Side-chain replacements in a minibinder against VasD

A protein surface made of beta strands and loops poses a mixed chemical problem. A binder has to cover its nonpolar side chains while finding partners for the polar groups that lose their water in the process. The surface considered here belonged to VasD, a type VI secretion system protein from Rhodobacterales, and the binder was a helical miniprotein of 71 residues.

Target sequence: MIVLTRRGFVAATGATALVAACTPAAPNILTVNAQGLPGMNPSGGSDVPVTVHVLQLRSPGAFEAADYIALQSDPNVVGADLVRADRLVLAPGGTAGLQMVIQPDTSTIGVTAGFRDPSGRTVRRTIPAPTESSSLTISVGPSGLSLA

Starting binder sequence: GPPYYNLSAEALFEGYLDLLEEAGLEDDEEFREGSEDYRPALELGTLEQRRQLFEYYEREVERRARERAAQ

Folding the sequences together gives this model.
Amino acid sequence: MIVLTRRGFVAATGATALVAACTPAAPNILTVNAQGLPGMNPSGGSDVPVTVHVLQLRSPGAFEAADYIALQSDPNVVGADLVRADRLVLAPGGTAGLQMVIQPDTSTIGVTAGFRDPSGRTVRRTIPAPTESSSLTISVGPSGLSLA
Amino acid sequence: GPPYYNLSAEALFEGYLDLLEEAGLEDDEEFREGSEDYRPALELGTLEQRRQLFEYYEREVERRARERAAQ
Repeated sequence: MIVLTRRGFVAATGATALVAACTPAAPNILTVNAQGLPGMNPSGGSDVPVTVHVLQLRSPGAFEAADYIALQSDPNVVGADLVRADRLVLAPGGTAGLQMVIQPDTSTIGVTAGFRDPSGRTVRRTIPAPTESSSLTISVGPSGLSLA
Repeated sequence: GPPYYNLSAEALFEGYLDLLEEAGLEDDEEFREGSEDYRPALELGTLEQRRQLFEYYEREVERRARERAAQ
């Protein structure tokens, strides 16, 4: 729980020391920004939406080995490696955002996306979980996922 | 346009079907296929994502209607 206190206006020396001693550690926040580029998920002459799954994982192994279709339907297929699952829905040309608190058990962020035709596309990526608050940009385009 | 933050996924999808009917596109194969993806995306999306989805499909319906009128 992030708590903002108002004690800084009462007594400079005493309030400052108490705030430092009593204030919980700030959580590690991962700010995820996703964008859908033209050609991201073609079907019948136009694009259709993409659901992007952003998973917090204890390790990358089950995520990397999971069946692609099963993974899109149920992130729990990664079993005990799953710490938390979040998702974003992208319209073509649109954007979506998500903030997540990186959990203590999380070593890896796994990103996967559901495409009508996944052939030749990057359909999943992993990065090490950040050790401090940071941002992640997910781009979804004709070649699939790109992380920055 | 309407304040999408007050509309349910069902209301937005019904609005989309109304746009298709008004444009004479209710039997268009591309929109019939796309509807299979659009409805679940609306259900899963936040209000902002629903707004972006509806606006995208509204523009696509208008584009196709203009194309057919030009033929």

All structures and binding effects described here were predicted by a model, and none is an experimental finding. The starting design met the target with its second and third helices. A script chose the replacements, and each variant was made from the running best and compared with it.

Variant 1. Glutamine was put in place of Asp37, in the binder's second helix, where the aspartate had rested against target Val48 and formed a salt bridge with target Arg116. Predicted binding was far down against the running best, still the starting design. The model could not place the variant on the target with confidence. Glutamine is longer than aspartate and uncharged, so loss of the ion pair was a likely cause, perhaps together with a poorer fit.

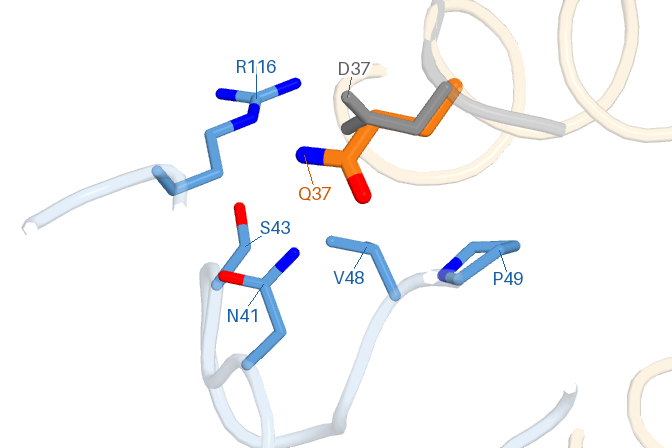
Glutamine (orange) in place of binder Asp37 (gray), overlaid on the earlier pose, with target residues including Val48, Pro49 and Arg116 in blue. In every panel, a dashed line is a polar contact in that particular model; a bond that most other predictions lack is treated as absent in the text.

Variant 2. The binder received phenylalanine in place of Tyr38 and glutamate in place of Gln49. Tyr38, in the second helix, had made no lasting contact with the target, while Gln49, in the third, had lain against target Val89 and Ala96. As far as binding the target went, the pair was predicted to be beneficial, and both replacements were carried forward. Phe38 also stayed out of the interface. Glu49 kept the old packing and added a hydrogen bond to the backbone of target Val89. Elsewhere, the backbone of binder Leu44 gained a hydrogen bond to target Arg87, and that of binder Glu33 lost one to target Arg116. A carboxylate is a strong acceptor for a backbone NH, which made Glu49 the likelier contributor, although this variant alone could not separate the two.

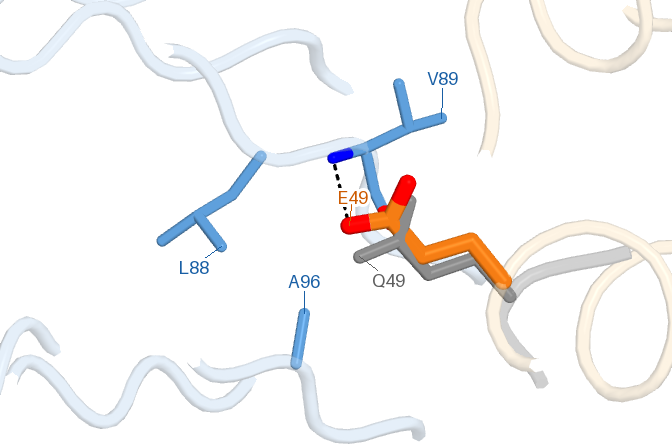
Glutamate in place of binder Gln49, with target Leu88, Val89 and Ala96.

Variant 3. Arginine in place of Glu30 was combined with aspartate in place of Gln52. On the binder's second helix, Glu30 had only grazed target Gly44 and Ser46; on its third, Gln52 had hydrogen-bonded to the backbone of target Thr95. Set against the running best, this variant was a weaker binder in the model. Arg30 leaned on target Ser46 and hydrogen-bonded to it, while Asp52 made only faint contact with target Ala91 and Thr95. The shorter aspartate may have given up more than the arginine gained.

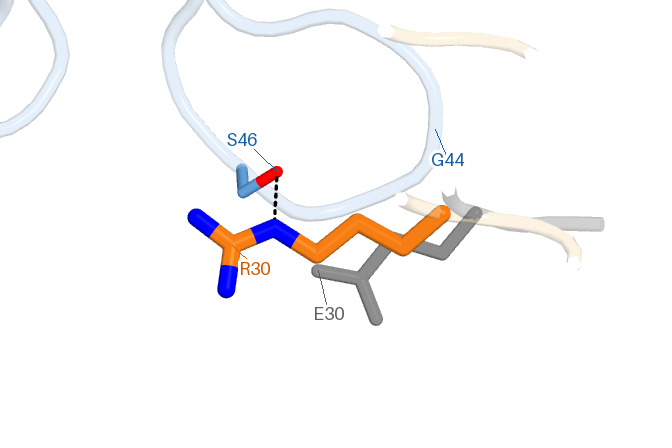
Arginine in place of binder Glu30, with target Gly44 and Ser46.

Variant 4. The binder took asparagine in place of Glu30, at the fringe of the interface, and aspartate in place of Glu49, which had touched target Ala96 and bonded to the backbone of target Val89. Computed binding fell far below that of the running best. No reliable arrangement of the complex emerged. Aspartate has the charge of glutamate but one methylene fewer, so it may have been unable to reach the strand, though the asparagine could also have contributed.

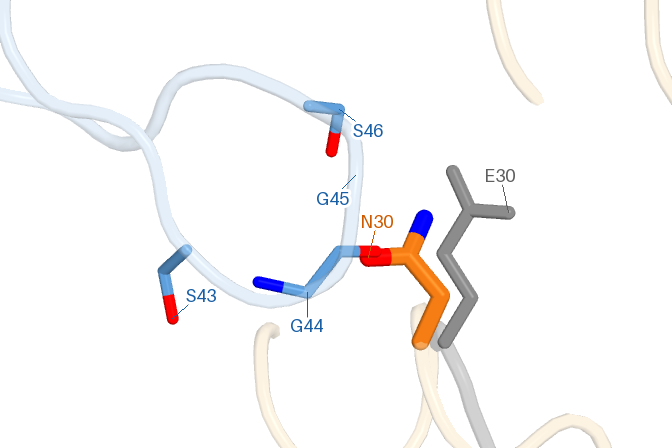
Asparagine in place of binder Glu30, overlaid on the earlier pose, with target Ser43, Gly44, Gly45 and Ser46.

Variant 5. Lysine in place of Glu30 and methionine in place of Ala41 both altered the binder's second helix. The glutamate had skimmed a target loop, and the alanine had sat against target Pro49. For predicted binding, the pair was strongly detrimental. Lys30 hydrogen-bonded to target Ser46, and Met41 reached target Pro49, Val50 and Val89. Binder Leu53 and Tyr56 also gained contacts, but binder Asp37 lost its packing against target Val48. One reading was that the long methionine disturbed a close fit, and that the added contacts did not make up for it.

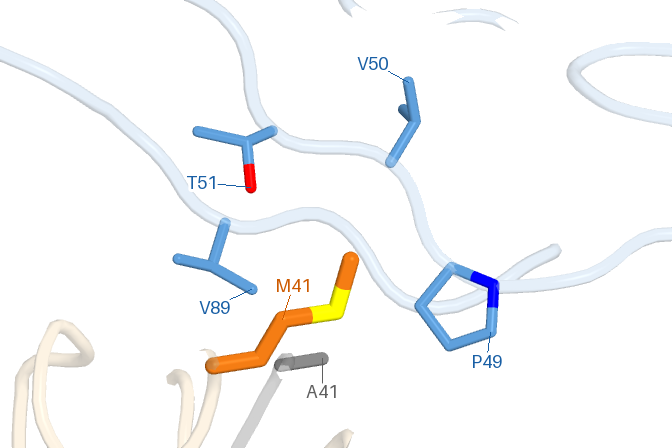
Methionine in place of binder Ala41, with target Pro49, Val50, Thr51 and Val89.

Variant 6. Arginines were put in place of Leu47 and Glu58, in the binder's third helix. Neither original residue had touched the target consistently. Set against the running best, the variant was predicted to be a much weaker binder, and its position on the target was uncertain. The contacts did not explain this result; an effect on the binder's own fold or its net charge was possible.

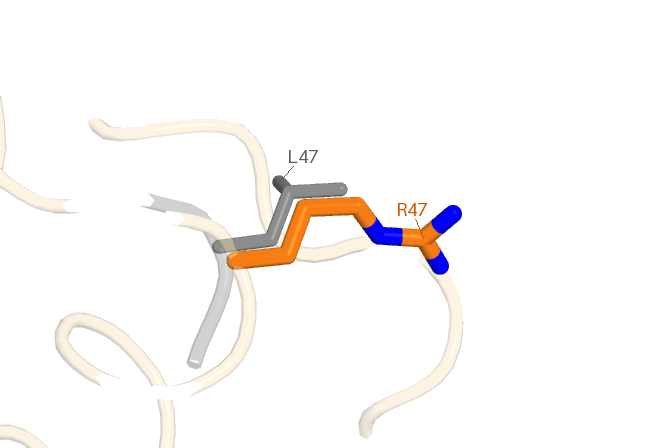
Arginine in place of binder Leu47, with no target residue near enough to be drawn.

Variant 7. Threonine was put in place of binder Asp37, the neighbor of target Val48 and the salt-bridge partner of target Arg116. Modelled binding went down relative to the running best. Thr37 lay against target Val48 and Pro49 and still reached the arginine, but through a hydrogen bond from a neutral side chain. Taken with the larger loss for glutamine, this suggested that a short polar residue could do part of the work of aspartate, while the charge supplied the rest.

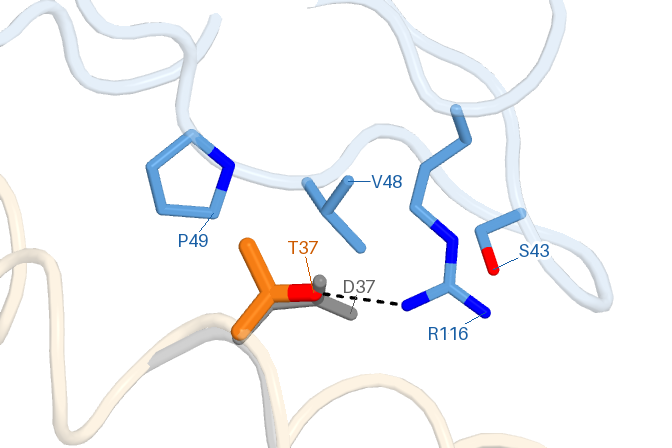
Threonine in place of binder Asp37, with target Ser43, Val48, Pro49 and Arg116.

Variant 8. Isoleucine stood in place of binder Glu49, which had rested on target Val89 and Ala96 and bonded to the valine's backbone. As far as binding went, the replacement was computed to be highly detrimental. The binder adopted a different pose, with Ile49 against target Gln99, Met100 and Val101. A hydrocarbon side chain cannot accept a hydrogen bond, and the shift suggested that this bond had helped to fix the binder's position.

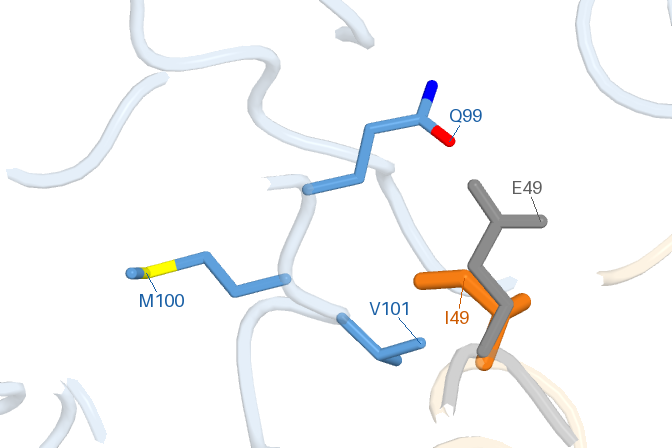
Isoleucine in place of binder Glu49, with the earlier binder overlaid on the variant's pose beside target Gln99, Met100 and Val101.

Variant 9. Glycine was put in place of Arg59, a residue of the binder's third helix with no persistent target contact. The variant was predicted to bind about as well as the running best and was not carried forward. Gly59 made no regular contact either. Glycine usually destabilizes a helix, but any such cost went unseen here, and the arginine side chain appeared dispensable.

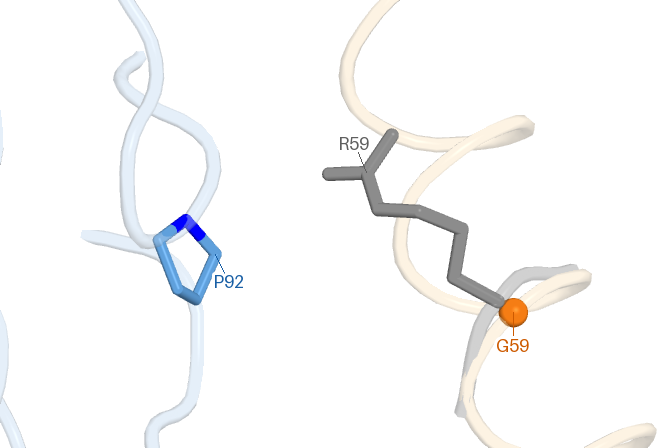
Glycine in place of binder Arg59, with target Pro92.

Variant 10. The binder received proline in place of Glu49, its link to the backbone of target Val89. Predicted binding dropped steeply against the running best, and the model settled on no dependable complex. Proline offers no side-chain acceptor and lacks the amide hydrogen used in helical bonding, so it probably removed the link and may also have strained the third helix.

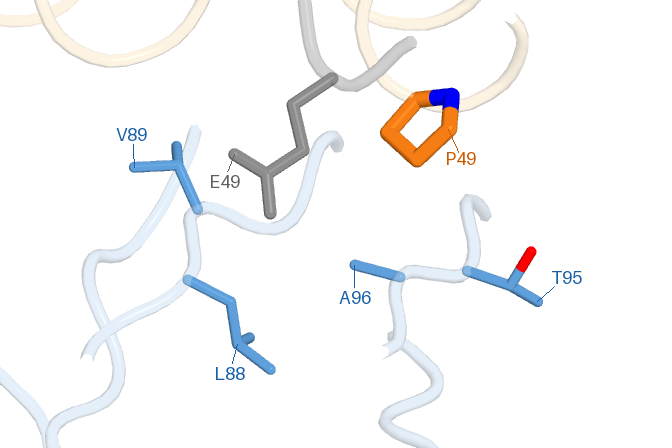
Proline in place of binder Glu49, with target Leu88, Val89, Thr95 and Ala96.

Variant 11. Glutamine in place of binder Glu49 restored the starting residue opposite target Val89 and Ala96, while binder Phe38 remained. In terms of modelled binding, the replacement was severely detrimental. Gln49 still lay against both target residues, but the hydrogen bond to the valine's backbone disappeared, as did the one from the backbone of binder Leu44 to target Arg87. Because glutamine and glutamate have nearly the same shape, this single change pointed to the carboxylate itself, and supported Glu49 as the source of the gain in variant 2.

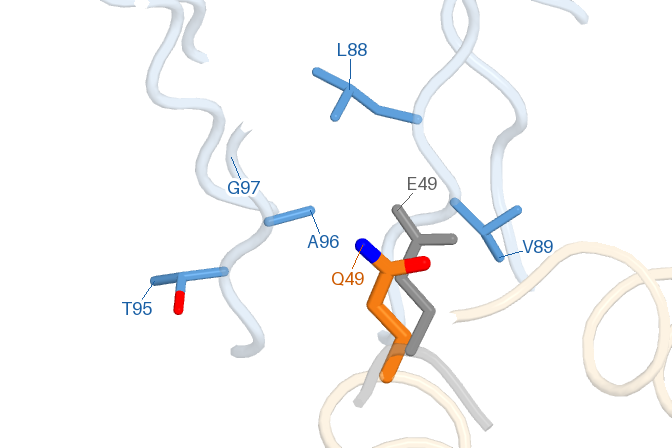
Glutamine in place of binder Glu49, with target residues including Leu88, Val89 and Ala96.

Variant 12. Histidine in place of Glu30 accompanied phenylalanine in place of Leu44, both in the binder's second helix. The glutamate had brushed target Gly44 and Ser46, and the leucine had held target Arg87 by packing and a backbone hydrogen bond. Beside the running best, this was a far weaker binder by prediction. His30 hydrogen-bonded to target Ser46, and Phe44 spread over target Thr51, Arg87 and Val89 without the backbone bond. Binder Glu33 gained a salt bridge to target Arg116, and binder Asp37 moved from target Val48 to Pro49, but binder Ala41 and Leu53 lost contact with target Pro49 and Ala91, respectively. The bulky ring may have levered the helices out of their seat, although its effect was not isolated.

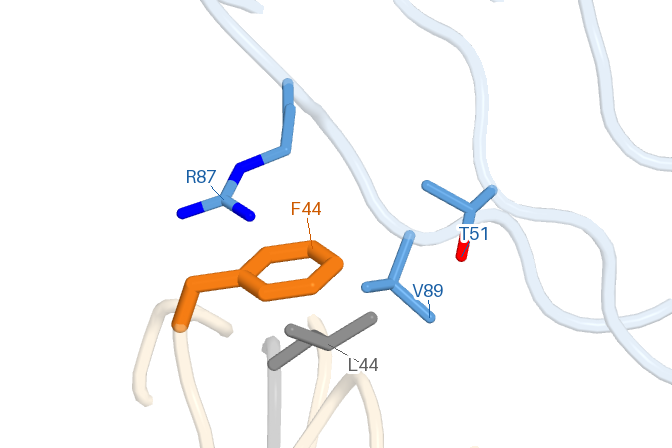
Phenylalanine in place of binder Leu44, with target Thr51, Arg87 and Val89.

Variant 13. The binder took asparagine in place of the lightly engaged Glu30 and histidine in place of Tyr56. The tyrosine, in the third helix, had lain on target Pro92 and hydrogen-bonded to the backbone of target Asp47. Computed binding was essentially flat, and the running best was retained. Asn30 only grazed target Gly44, while His56 kept the proline contact without the hydrogen bond. That bond therefore seemed inessential, and the tolerance of Asn30 here made Asp49 the more probable cause of the loss in variant 4.

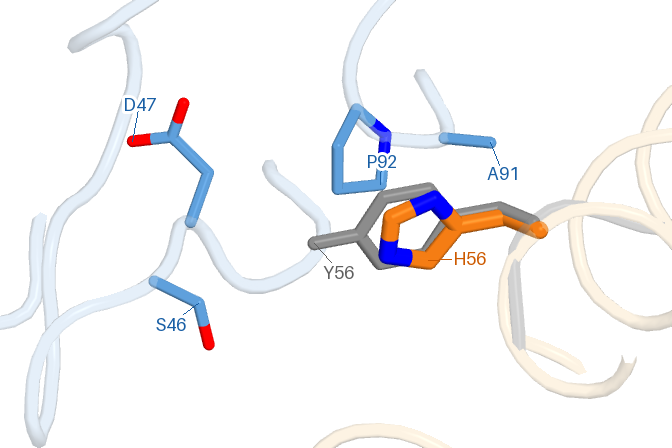
Histidine in place of binder Tyr56, with target Ser46, Asp47, Ala91 and Pro92.

Variant 14. Valine was put in place of binder Ala41, whose methyl group had met target Pro49. Where binding was concerned, the change was predicted to be very detrimental. No trustworthy pose was obtained. Valine branches close to the backbone and favors helices less than alanine does. Together with the methionine in variant 5, the result suggested that this position had room for little more than a methyl group.

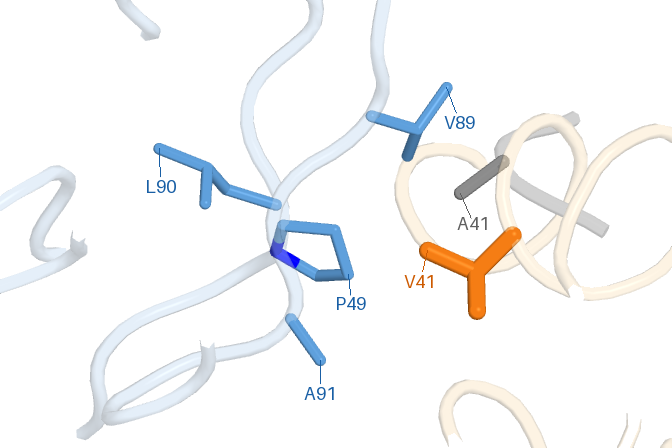
Valine in place of binder Ala41, with target Pro49, Val89, Leu90 and Ala91.

Variant 15. The binder received methionine in place of Asp37 and serine in place of Gln52, residues that had engaged target Arg116 and the backbone of target Thr95, respectively. Compared with the running best, the variant was expected to bind much more weakly, and it could not be positioned with any assurance. The two effects were not separable, but loss of the salt bridge was a plausible cause, in keeping with both earlier replacements of Asp37.

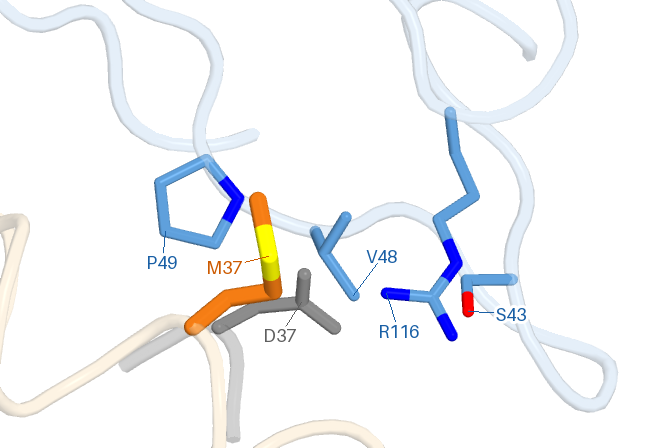
Methionine in place of binder Asp37, with target Ser43, Val48, Pro49 and Arg116.

Variant 16. Phenylalanine in place of Tyr56 was paired with threonine in place of Arg59, in the binder's third helix. The tyrosine had spanned target Asp47 and Pro92, while the arginine had no regular target partner. Predicted binding was down against the running best. Phe56 stayed on the proline but lost the hydrogen bond to the aspartate's backbone, and Thr59 remained outside the interface. The missing bond was an incomplete explanation, since His56 had also lacked it. The site may have preferred a ring with some polarity, or the branched threonine may have suited the helix poorly, although glycine had been tolerated there.

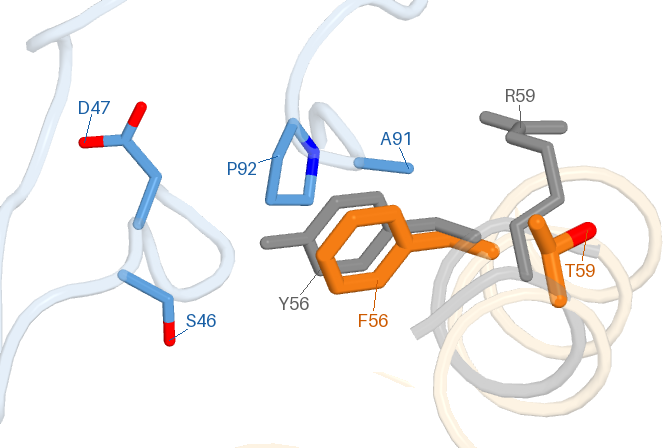
Phenylalanine and threonine in place of binder Tyr56 and Arg59, with target Ser46, Asp47, Ala91 and Pro92.

Variant 17. Arginine was put in place of Glu60, in the binder's third helix, where the glutamate had scarcely reached target Ser46. As far as binding the target went, the replacement was predicted to be beneficial, and it joined Phe38 and Glu49 in the running best. Arg60 touched the same serine just as lightly, so direct contacts did not account for the gain. Reversing the charge may have eased repulsion within the acidic binder or with target Asp47.

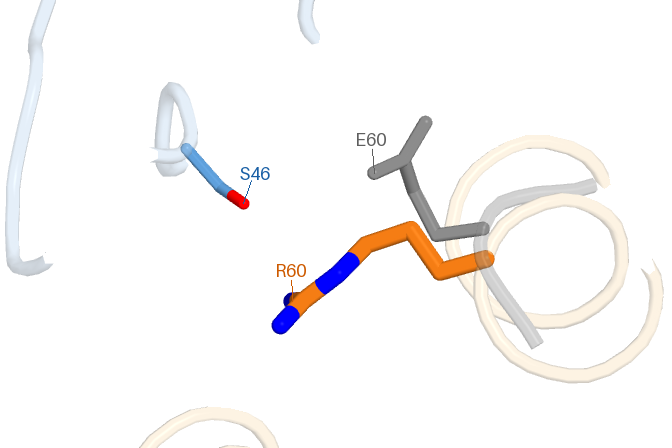
Arginine in place of binder Glu60, with target Ser46.

Variant 18. Glutamine was again put in place of Glu49, now in the binder carrying Arg60. Here the glutamate had lain against target Leu88, Val89 and Ala96 and bonded to the valine's backbone. Set against the running best, the variant was a far weaker binder in the model, with no well-defined pose. The apparent need for a carboxylate at this position had persisted in the new background.

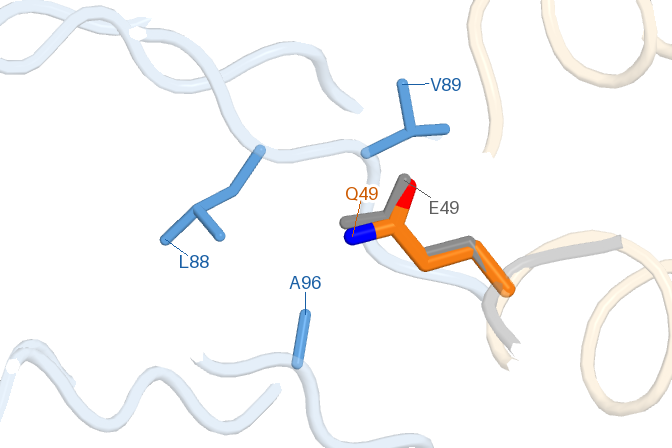
Glutamine in place of binder Glu49, with target Leu88, Val89 and Ala96.

Variant 19. The binder took glutamate in place of Leu44, which had held target Arg87, and leucine in place of Arg60, which had brushed target Ser46. Modelled binding stayed about level with the running best, and neither replacement was kept. Glu44 preserved the packing and backbone hydrogen bond to target Arg87 and added a hydrogen bond to target Thr51, while Leu60 settled against the serine. Both positions may have accepted varied chemistry, or a gain at one may have offset a loss at the other.

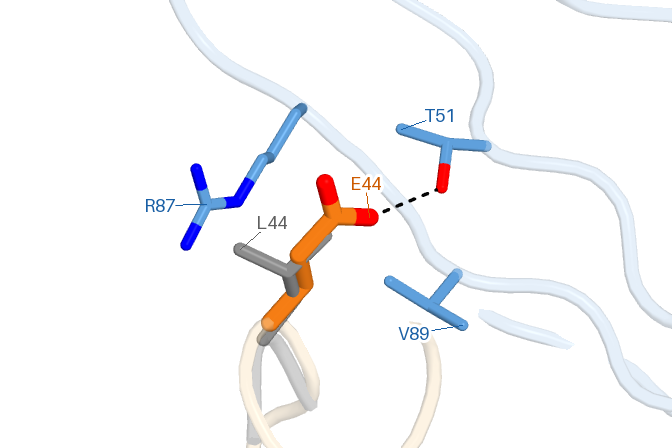
Glutamate in place of binder Leu44, with target Thr51, Arg87 and Val89.

The best design overall was variant 17, with phenylalanine in place of Tyr38, glutamate in place of Gln49 and arginine in place of Glu60. It was predicted to bind far better than the starting design, and its interface was modelled with confidence.

Final binder sequence: GPPYYNLSAEALFEGYLDLLEEAGLEDDEEFREGSEDFRPALELGTLEERRQLFEYYERRVERRARERAAQ

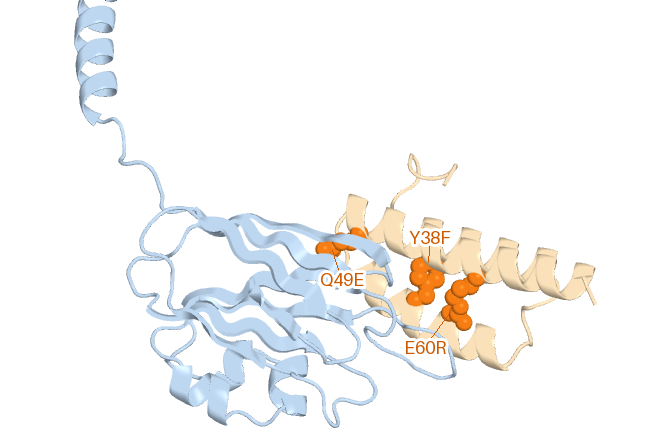
The whole final complex, with the target in pale blue, the binder in pale orange and the side chains that differ from the start as orange spheres.

For this face of VasD, the predictions favored two well-placed carboxylates on the binder: Asp37, paired with target Arg116, and Glu49, long enough to reach the backbone of target Val89. Between them lay a close nonpolar fit, in which the small binder Ala41, with Leu53 and Tyr57, covered target Pro49; the latter two were never varied. The favored design also kept binder Gln52 bonded to the backbone of target Thr95. Binder position 56 appeared to suit a ring with a polar group, tyrosine or histidine, against target Pro92, and position 44 a leucine or glutamate that preserved the backbone bond to target Arg87. At the rim, arginine was preferred to glutamate at binder position 60.

The predictions disfavored every variant that removed either key charge, shortened Glu49, enlarged Ala41 or put phenylalanine at binder position 44, although some of these changes were seen only in pairs. New hydrogen bonds from binder position 30 to target Ser46 never came with a predicted gain, so extra contacts at the edge appeared to be a poor exchange for a disturbed center.